Substitutions in a minibinder against the conjugal transfer protein TraR

The binder covers a largely helical surface of TraR, a conjugal transfer protein from Rhodospirillales. The surface includes a short loop and mixes many charged side chains with a few nonpolar ones.

Target sequence: MTDRKDIDLAKLRTRLEERRAEILAHSTHSEDYRKPVELDQQAVGRLSRMDALQNQEMHLEQERRRAIELERIEKTLKRMDDDEYGHCHNCGELIQAKRLEFDPTTPLCVDCADHVSHV

Starting binder, 69 residues: SDDAKKALEEFKKELENNDLDDLQLWKLIKKFEKENPGIAADFGEDVLSQTLDKEKIIKAIDEFIDILN

The two are predicted to dock like this:
């Protein structure tokens, strides 16, 4: 049993559950950004059309990132339930407490994350 | 590493020195991610997917620099 004293697992779980609820509620209210942007022809000018398309791109990217985050949250909650949370997926060592406080869904310790970023 | 801290400090400074609307902030974030892909992978998706909120991003930068120490 990995009973770490340097992290508050219950607090981290609550943060993840609250974030999951936020993502799910946001997806229900944000479906309008998934529709193609309808552009007036020349009435609003070329620069305004560029801004509208860039805003749509921004919102679609945020939605995509939220979907990825939701999947990571679900996997992390499962690891917490299975008593497997807090170990680096690459080397098996404990992930630093500060790193888990920053990103509770991180799969890698600092050392392994640094090496992967150079591939 | 010192390179990662330097890049994060420069990013923080750009955020602090500019009055950015949401699109401008997002473009700056995308530039940082393109220039610093390793840092962005560790740092970015939870923070950046929440909201476009300069103060939250700056706080996250400070916290991430602390992790690197």
């Amino acid at each position: 049993m990995t009973d770490r004293k340097d992290i508050d697992l219950a607090k981290l779980r609550t943060r993840l559950e609250e974030r999951r609820a936020e993502i799910l509620a946001h997806s229900t209210h944000s479906e309008d950004y998934r529709k193609p942007v309808e552009l007036d022809q020349q009435a609003v000018g070329r620069l305004s059309r560029m801004d509208a398309l860039q805003n749509q791109e921004m919102h679609l990217e945020q939605e995509r990132r939220r979907a990825i985050e939701l999947e990571r949250i679900e996997k992390t909650l499962k690891r917490m339930d299975d008593d497997e949370y807090g170990h680096c997926h690459n080397c098996g060592e404990l992930i630093q407490a500060k790193r888990l406080e920053f990103d509770p869904t991180t799969p890698l310790c600092v050392d392994c994350a640094d090496h992967v970023s150079h591939v | 590493s010192d390179d990662a801290k330097k890049a994060l400090e420069e990013f923080k400074k750009e955020l602090e020195n500019n009055d950015l609307d949401d699109l401008q902030l997002w473009k700056l974030i995308k530039k940082f991610e393109k220039e610093n892909p390793g840092i962005a992978a560790d740092f970015g998706e939870d923070v950046l997917s929440q909201t476009l909120d300069k103060e939250k991003i700056i706080k996250a930068i400070d916290e991430f620099i602390d992790i690197l120490n």

All structures are computed, and every statement about binding rests on a prediction for the interface, not a measurement. Each variant is made from, and compared with, the baseline, meaning the best binder up to that point.

Introduced into the baseline, lysine 27 to leucine produces a loss in predicted binding. The lysine hydrogen-bonds to target Gln54, which a leucine side chain cannot do. This may explain the loss, although the leucine's placement is uncertain.

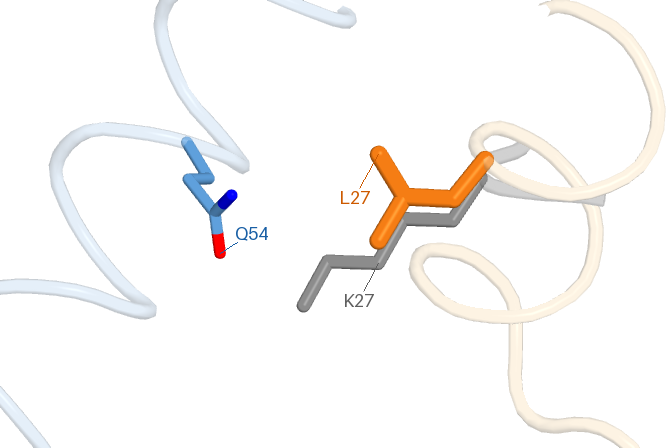
Lysine 27 to leucine, with the old side chain in gray, the new one in orange and target Gln54 in blue. The close-ups each come from a single predicted structure, whose polar contacts are dashed; the discussion ignores those that don't recur across predictions.

For the lysine 30 to glutamine variant, the modelled interface binds about as well as before. The lysine pairs with target Glu61 but lies near the like charge of target Arg65, while glutamine finds no lasting partner. Removing an attraction and a repulsion together may balance out, and the baseline stands.

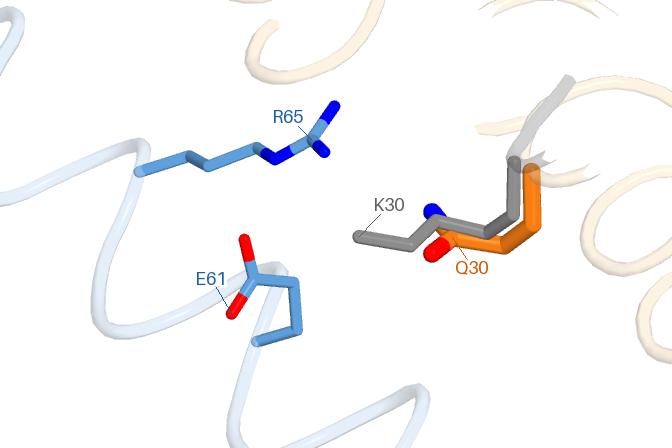
Lysine 30 to glutamine, beside target Glu61 and Arg65.

Predicted affinity for the phenylalanine 43 to tyrosine variant stays about the same. Phenylalanine rests against target Phe102, whereas the more polar tyrosine holds no consistent contact. The contacts do not explain why this costs so little. Phenylalanine stays.

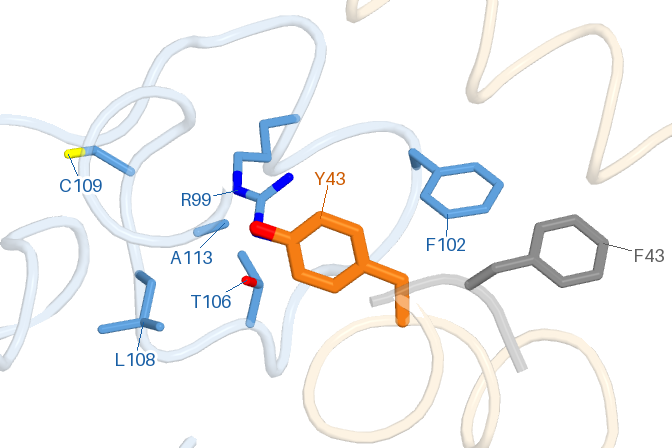
Phenylalanine 43 to tyrosine, among target residues including Arg99, Phe102 and Leu108.

As a variant of the baseline, aspartate 46 to threonine is predicted to be a stronger binder. The aspartate, in helix 3, puts a negative charge near target Glu69 and Asp103. Neutral threonine instead touches and hydrogen-bonds to Asp103, so relief of repulsion is a likely cause. The substitution is carried forward.

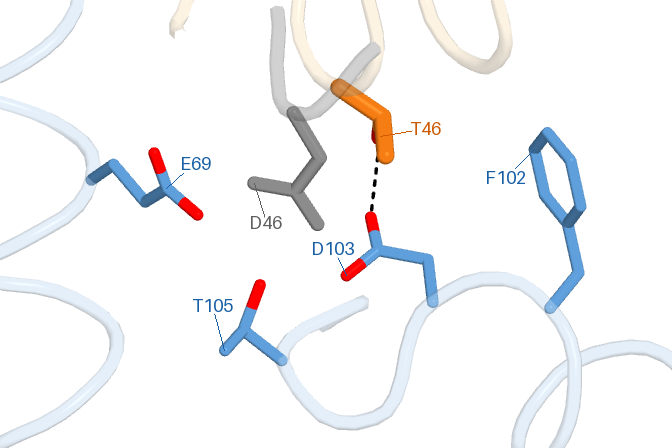
Aspartate 46 to threonine, with target Glu69, Phe102, Asp103 and Thr105.

For glutamate 45 to glutamine, the computed verdict on binding is favorable. A salt bridge to target Arg72 gives way to contact with target Arg65 and a hydrogen bond to its backbone, which may reflect the amide's ability to donate such bonds. Elsewhere, binder Ile39 and Ile67 gain contacts with target Val110 and Gln96 respectively, while binder Thr46 lets go of target Asp103. This variant becomes the baseline.

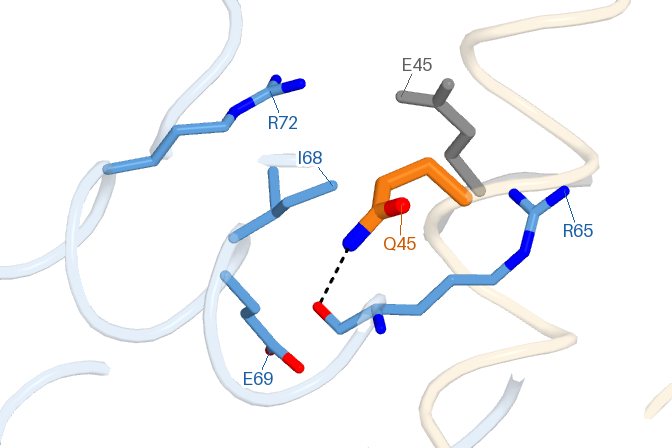
Glutamate 45 to glutamine, with target Arg65, Ile68, Glu69 and Arg72.

Placed in this baseline, lysine 27 to histidine produces essentially no net change in predicted binding. The hydrogen bond to target Gln54 dwindles to a glancing contact, so losing that bond is probably not the whole reason for the leucine result. Lysine is retained.

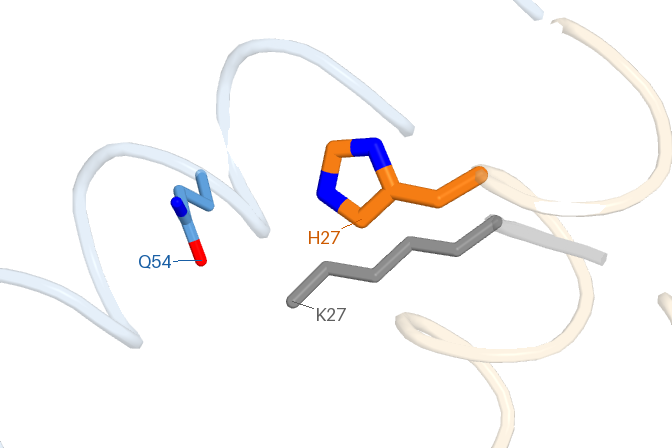
Lysine 27 to histidine, beside target Gln54.

With leucine 48 changed to methionine, the modelled interface binds worse. Both side chains lie against target Arg65, but binder Ile39, Gln45 and Ile67 lose contacts with target Val110, Arg65 and Gln96 respectively. The flexible methionine may unsettle the wider fit, and it is not kept.

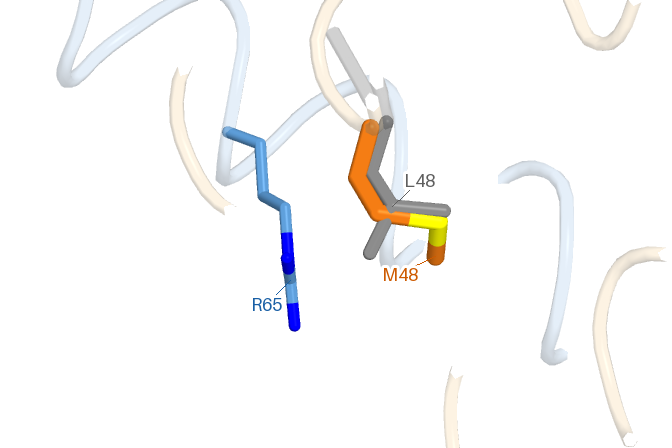
Leucine 48 to methionine, beside target Arg65.

Predicted affinity for the variant combining glutamate 33 to glutamine with serine 49 to threonine goes down sharply. Position 33 trades its salt bridge to target Arg65 for a faint contact, while threonine preserves the serine's interactions, including hydrogen bonds with target Arg19 and Glu69. The missing charge is a plausible cause, but threonine's added methyl could also matter, and some packing is lost elsewhere. Neither substitution is kept.

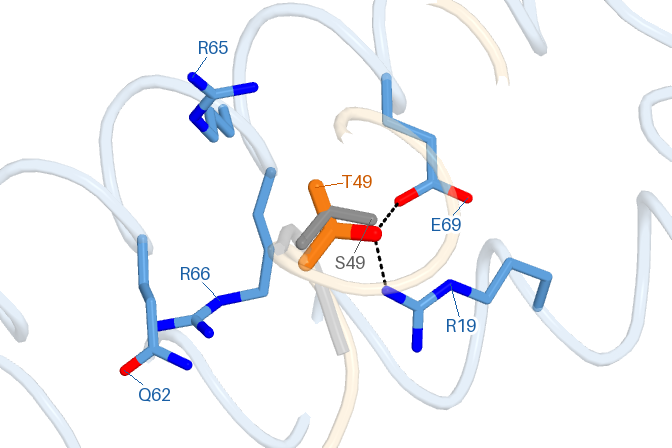
Serine 49 to threonine, with target Arg19, Gln62, Arg65, Arg66 and Glu69.

The isoleucine 39 to serine variant is expected to be about as effective a binder as the baseline. Isoleucine meets target Val110 and Ala113, whereas serine still touches Val110 and forms hydrogen bonds with target Asp114. Polar bonding may offset the smaller nonpolar surface. The baseline is unchanged.

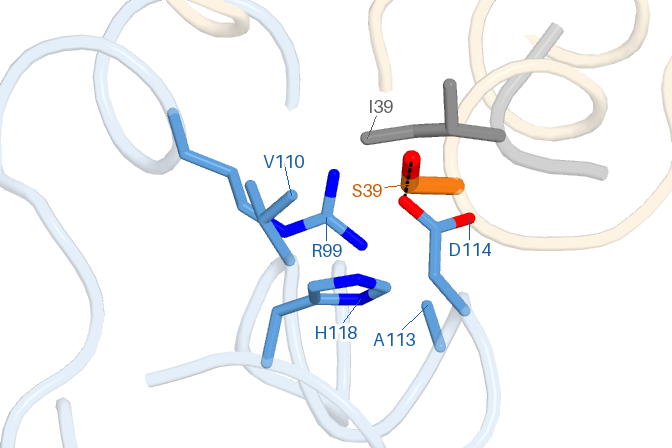
Isoleucine 39 to serine, among target residues including Val110, Ala113 and Asp114.

Taking aspartate 22 to glutamate together with threonine 46 to tryptophan, the predicted effect on binding is favorable. The longer glutamate settles against target Met58, which aspartate only grazes. Threonine contacts target Phe102, and tryptophan's broad ring covers both it and the adjacent Asp103. The added packing may outweigh binder Gln45's lost hold on target Arg65, though neither substitution can be credited alone. Both are carried forward.

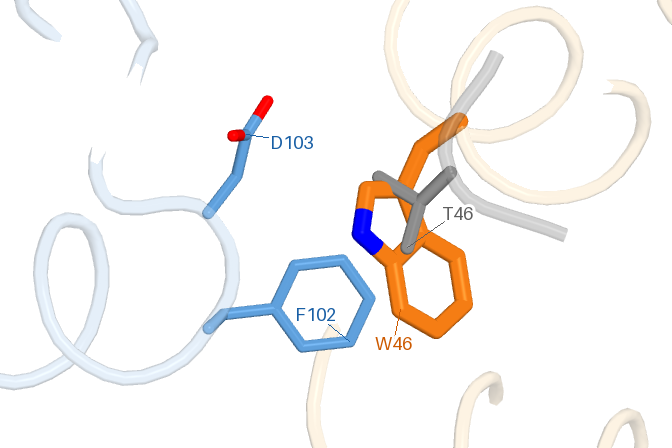
Threonine 46 to tryptophan, with target Phe102 and Asp103.

Introduced together, glutamine 45 to glutamate and aspartate 66 to phenylalanine produce a large loss in predicted binding. Position 45 only skims the target before and after, although its negative charge returns. In helix 4, phenylalanine gives up the aspartate's salt bridge to target Lys98 without a stable replacement. Either change may contribute, and both are discarded.

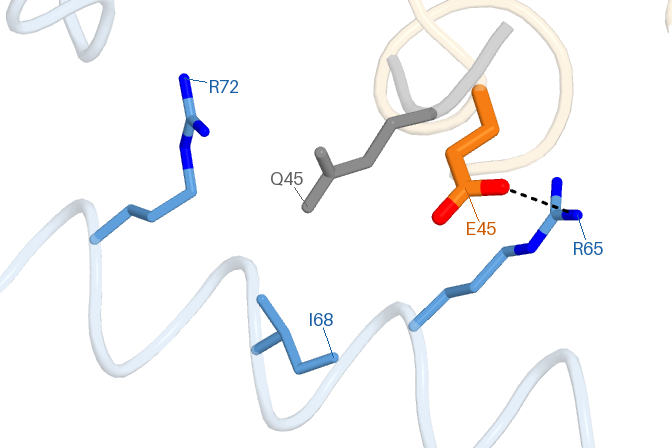
Glutamine 45 to glutamate, with target Arg65, Ile68 and Arg72.

For the leucine 68 to phenylalanine variant, the computed interface binds worse. Both residues sit against target Val110 near the binder's C-terminus, so the contacts offer no explanation. Leucine remains.

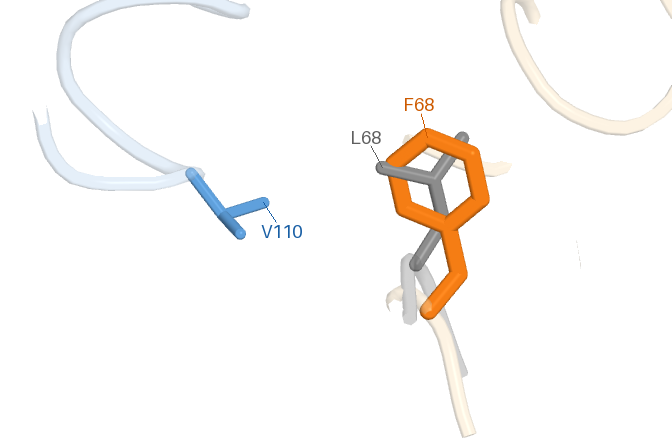
Leucine 68 to phenylalanine, beside target Val110.

Predicted affinity for glutamate 33 to glutamine combined with alanine 60 to valine falls steeply. The salt bridge to target Arg65 again disappears. Valine, like alanine, touches target Phe102, but binder Phe43 and Glu63 lose contact with that ring, which suggests crowding. The two effects cannot be separated, and the baseline holds.

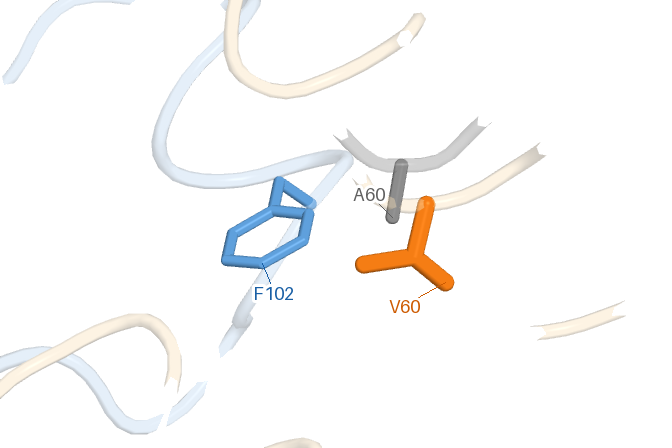
Alanine 60 to valine, beside target Phe102.

Relative to the baseline, the leucine 48 to phenylalanine variant is a stronger binder in the prediction. Position 48 keeps its contact with target Arg65 and adds a backbone hydrogen bond to target Gln62. Nearby, binder Gln45 regains its bond to the target's Arg65 backbone, and binder Trp46 reaches target Glu69. A flat ring may suit the arginine better than leucine or methionine does. The substitution joins the baseline.

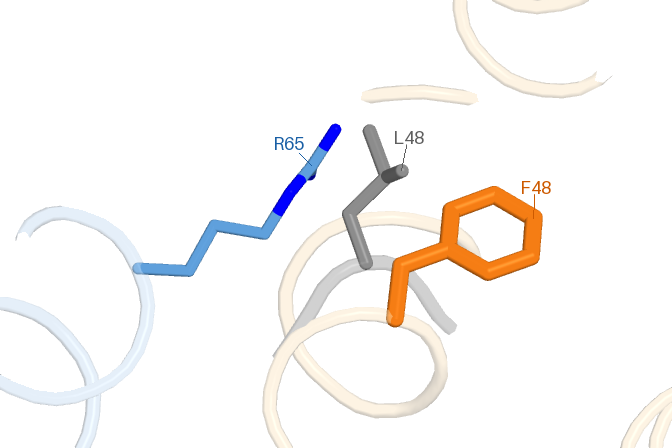
Leucine 48 to phenylalanine, beside target Arg65.

For valine 47 to leucine with leucine 52 to methionine, the computed verdict on binding is strongly unfavorable. Position 47 loses contact with target Phe102, and loop position 52 keeps target Gln62 but leaves target Met58. Binder Phe48 also loses its interactions with target Gln62 and Arg65. The pair appears to disturb a close local fit and is dropped.

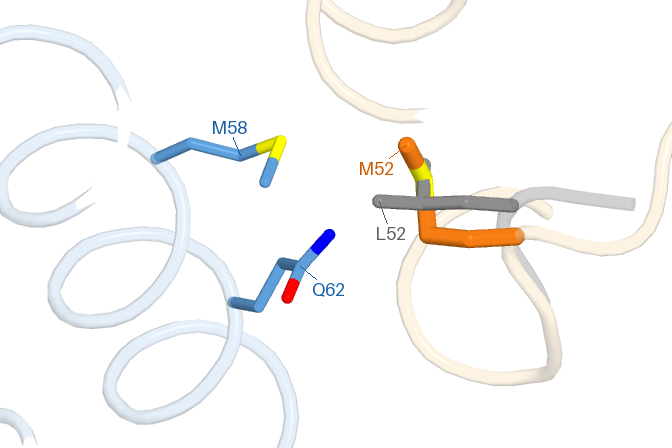
Leucine 52 to methionine, with target Met58 and Gln62.

Introduced into the baseline, aspartate 66 to leucine produces little net change in predicted binding. The salt bridge to target Lys98 is lost and leucine has no regular partner, while binder Gln45 gains contact with target Arg72. The bridge thus seems dispensable here, and its loss alone is unlikely to explain the earlier result with phenylalanine 66. Aspartate stays.

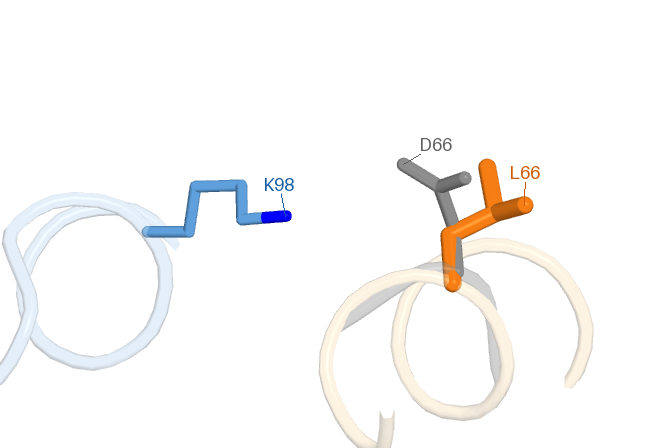
Aspartate 66 to leucine, beside target Lys98.

The best design overall differs from the start by aspartate 22 to glutamate, glutamate 45 to glutamine, aspartate 46 to tryptophan and leucine 48 to phenylalanine. It is predicted to bind far better than the start, and its interface is modelled with confidence.

Final sequence: SDDAKKALEEFKKELENNDLDELQLWKLIKKFEKENPGIAADFGQWVFSQTLDKEKIIKAIDEFIDILN

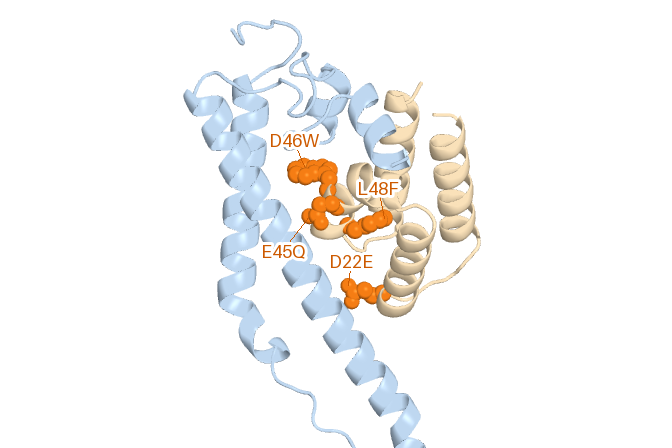
The final complex, with the target in pale blue, the binder in pale orange and side chains that differ from the start as orange spheres.

Against this target, the predictions favor uncharged side chains at positions 45, 46 and 48 of binder helix 3. Glutamine suits 45, where it bonds to the backbone of target Arg65, and an aromatic ring suits 48, against the same arginine. Position 46 does better without a negative charge beside target Glu69 and Asp103. Tryptophan there spans the target loop from Phe102 to Thr105, although its benefit is seen only alongside binder Glu22.

Around these positions, the favored model surrounds target Phe102 with binder Phe43, Val47, Ala60, Phe64 and Ile67, and covers target Met58 with binder Glu22, Leu23, Trp26 and Leu52. It also keeps an acid at 33 opposite target Arg65 and a small hydroxyl side chain at 49. Support for keeping 33, 47, 49, 52 and 60 unchanged comes only from paired substitutions. Positions 30, 39 and 43 tolerate the replacements tried, as do 27 with histidine and 66 with leucine. The predictions disfavor acids at 45 and 46, leucine at 27, methionine at 48 and phenylalanine at 68.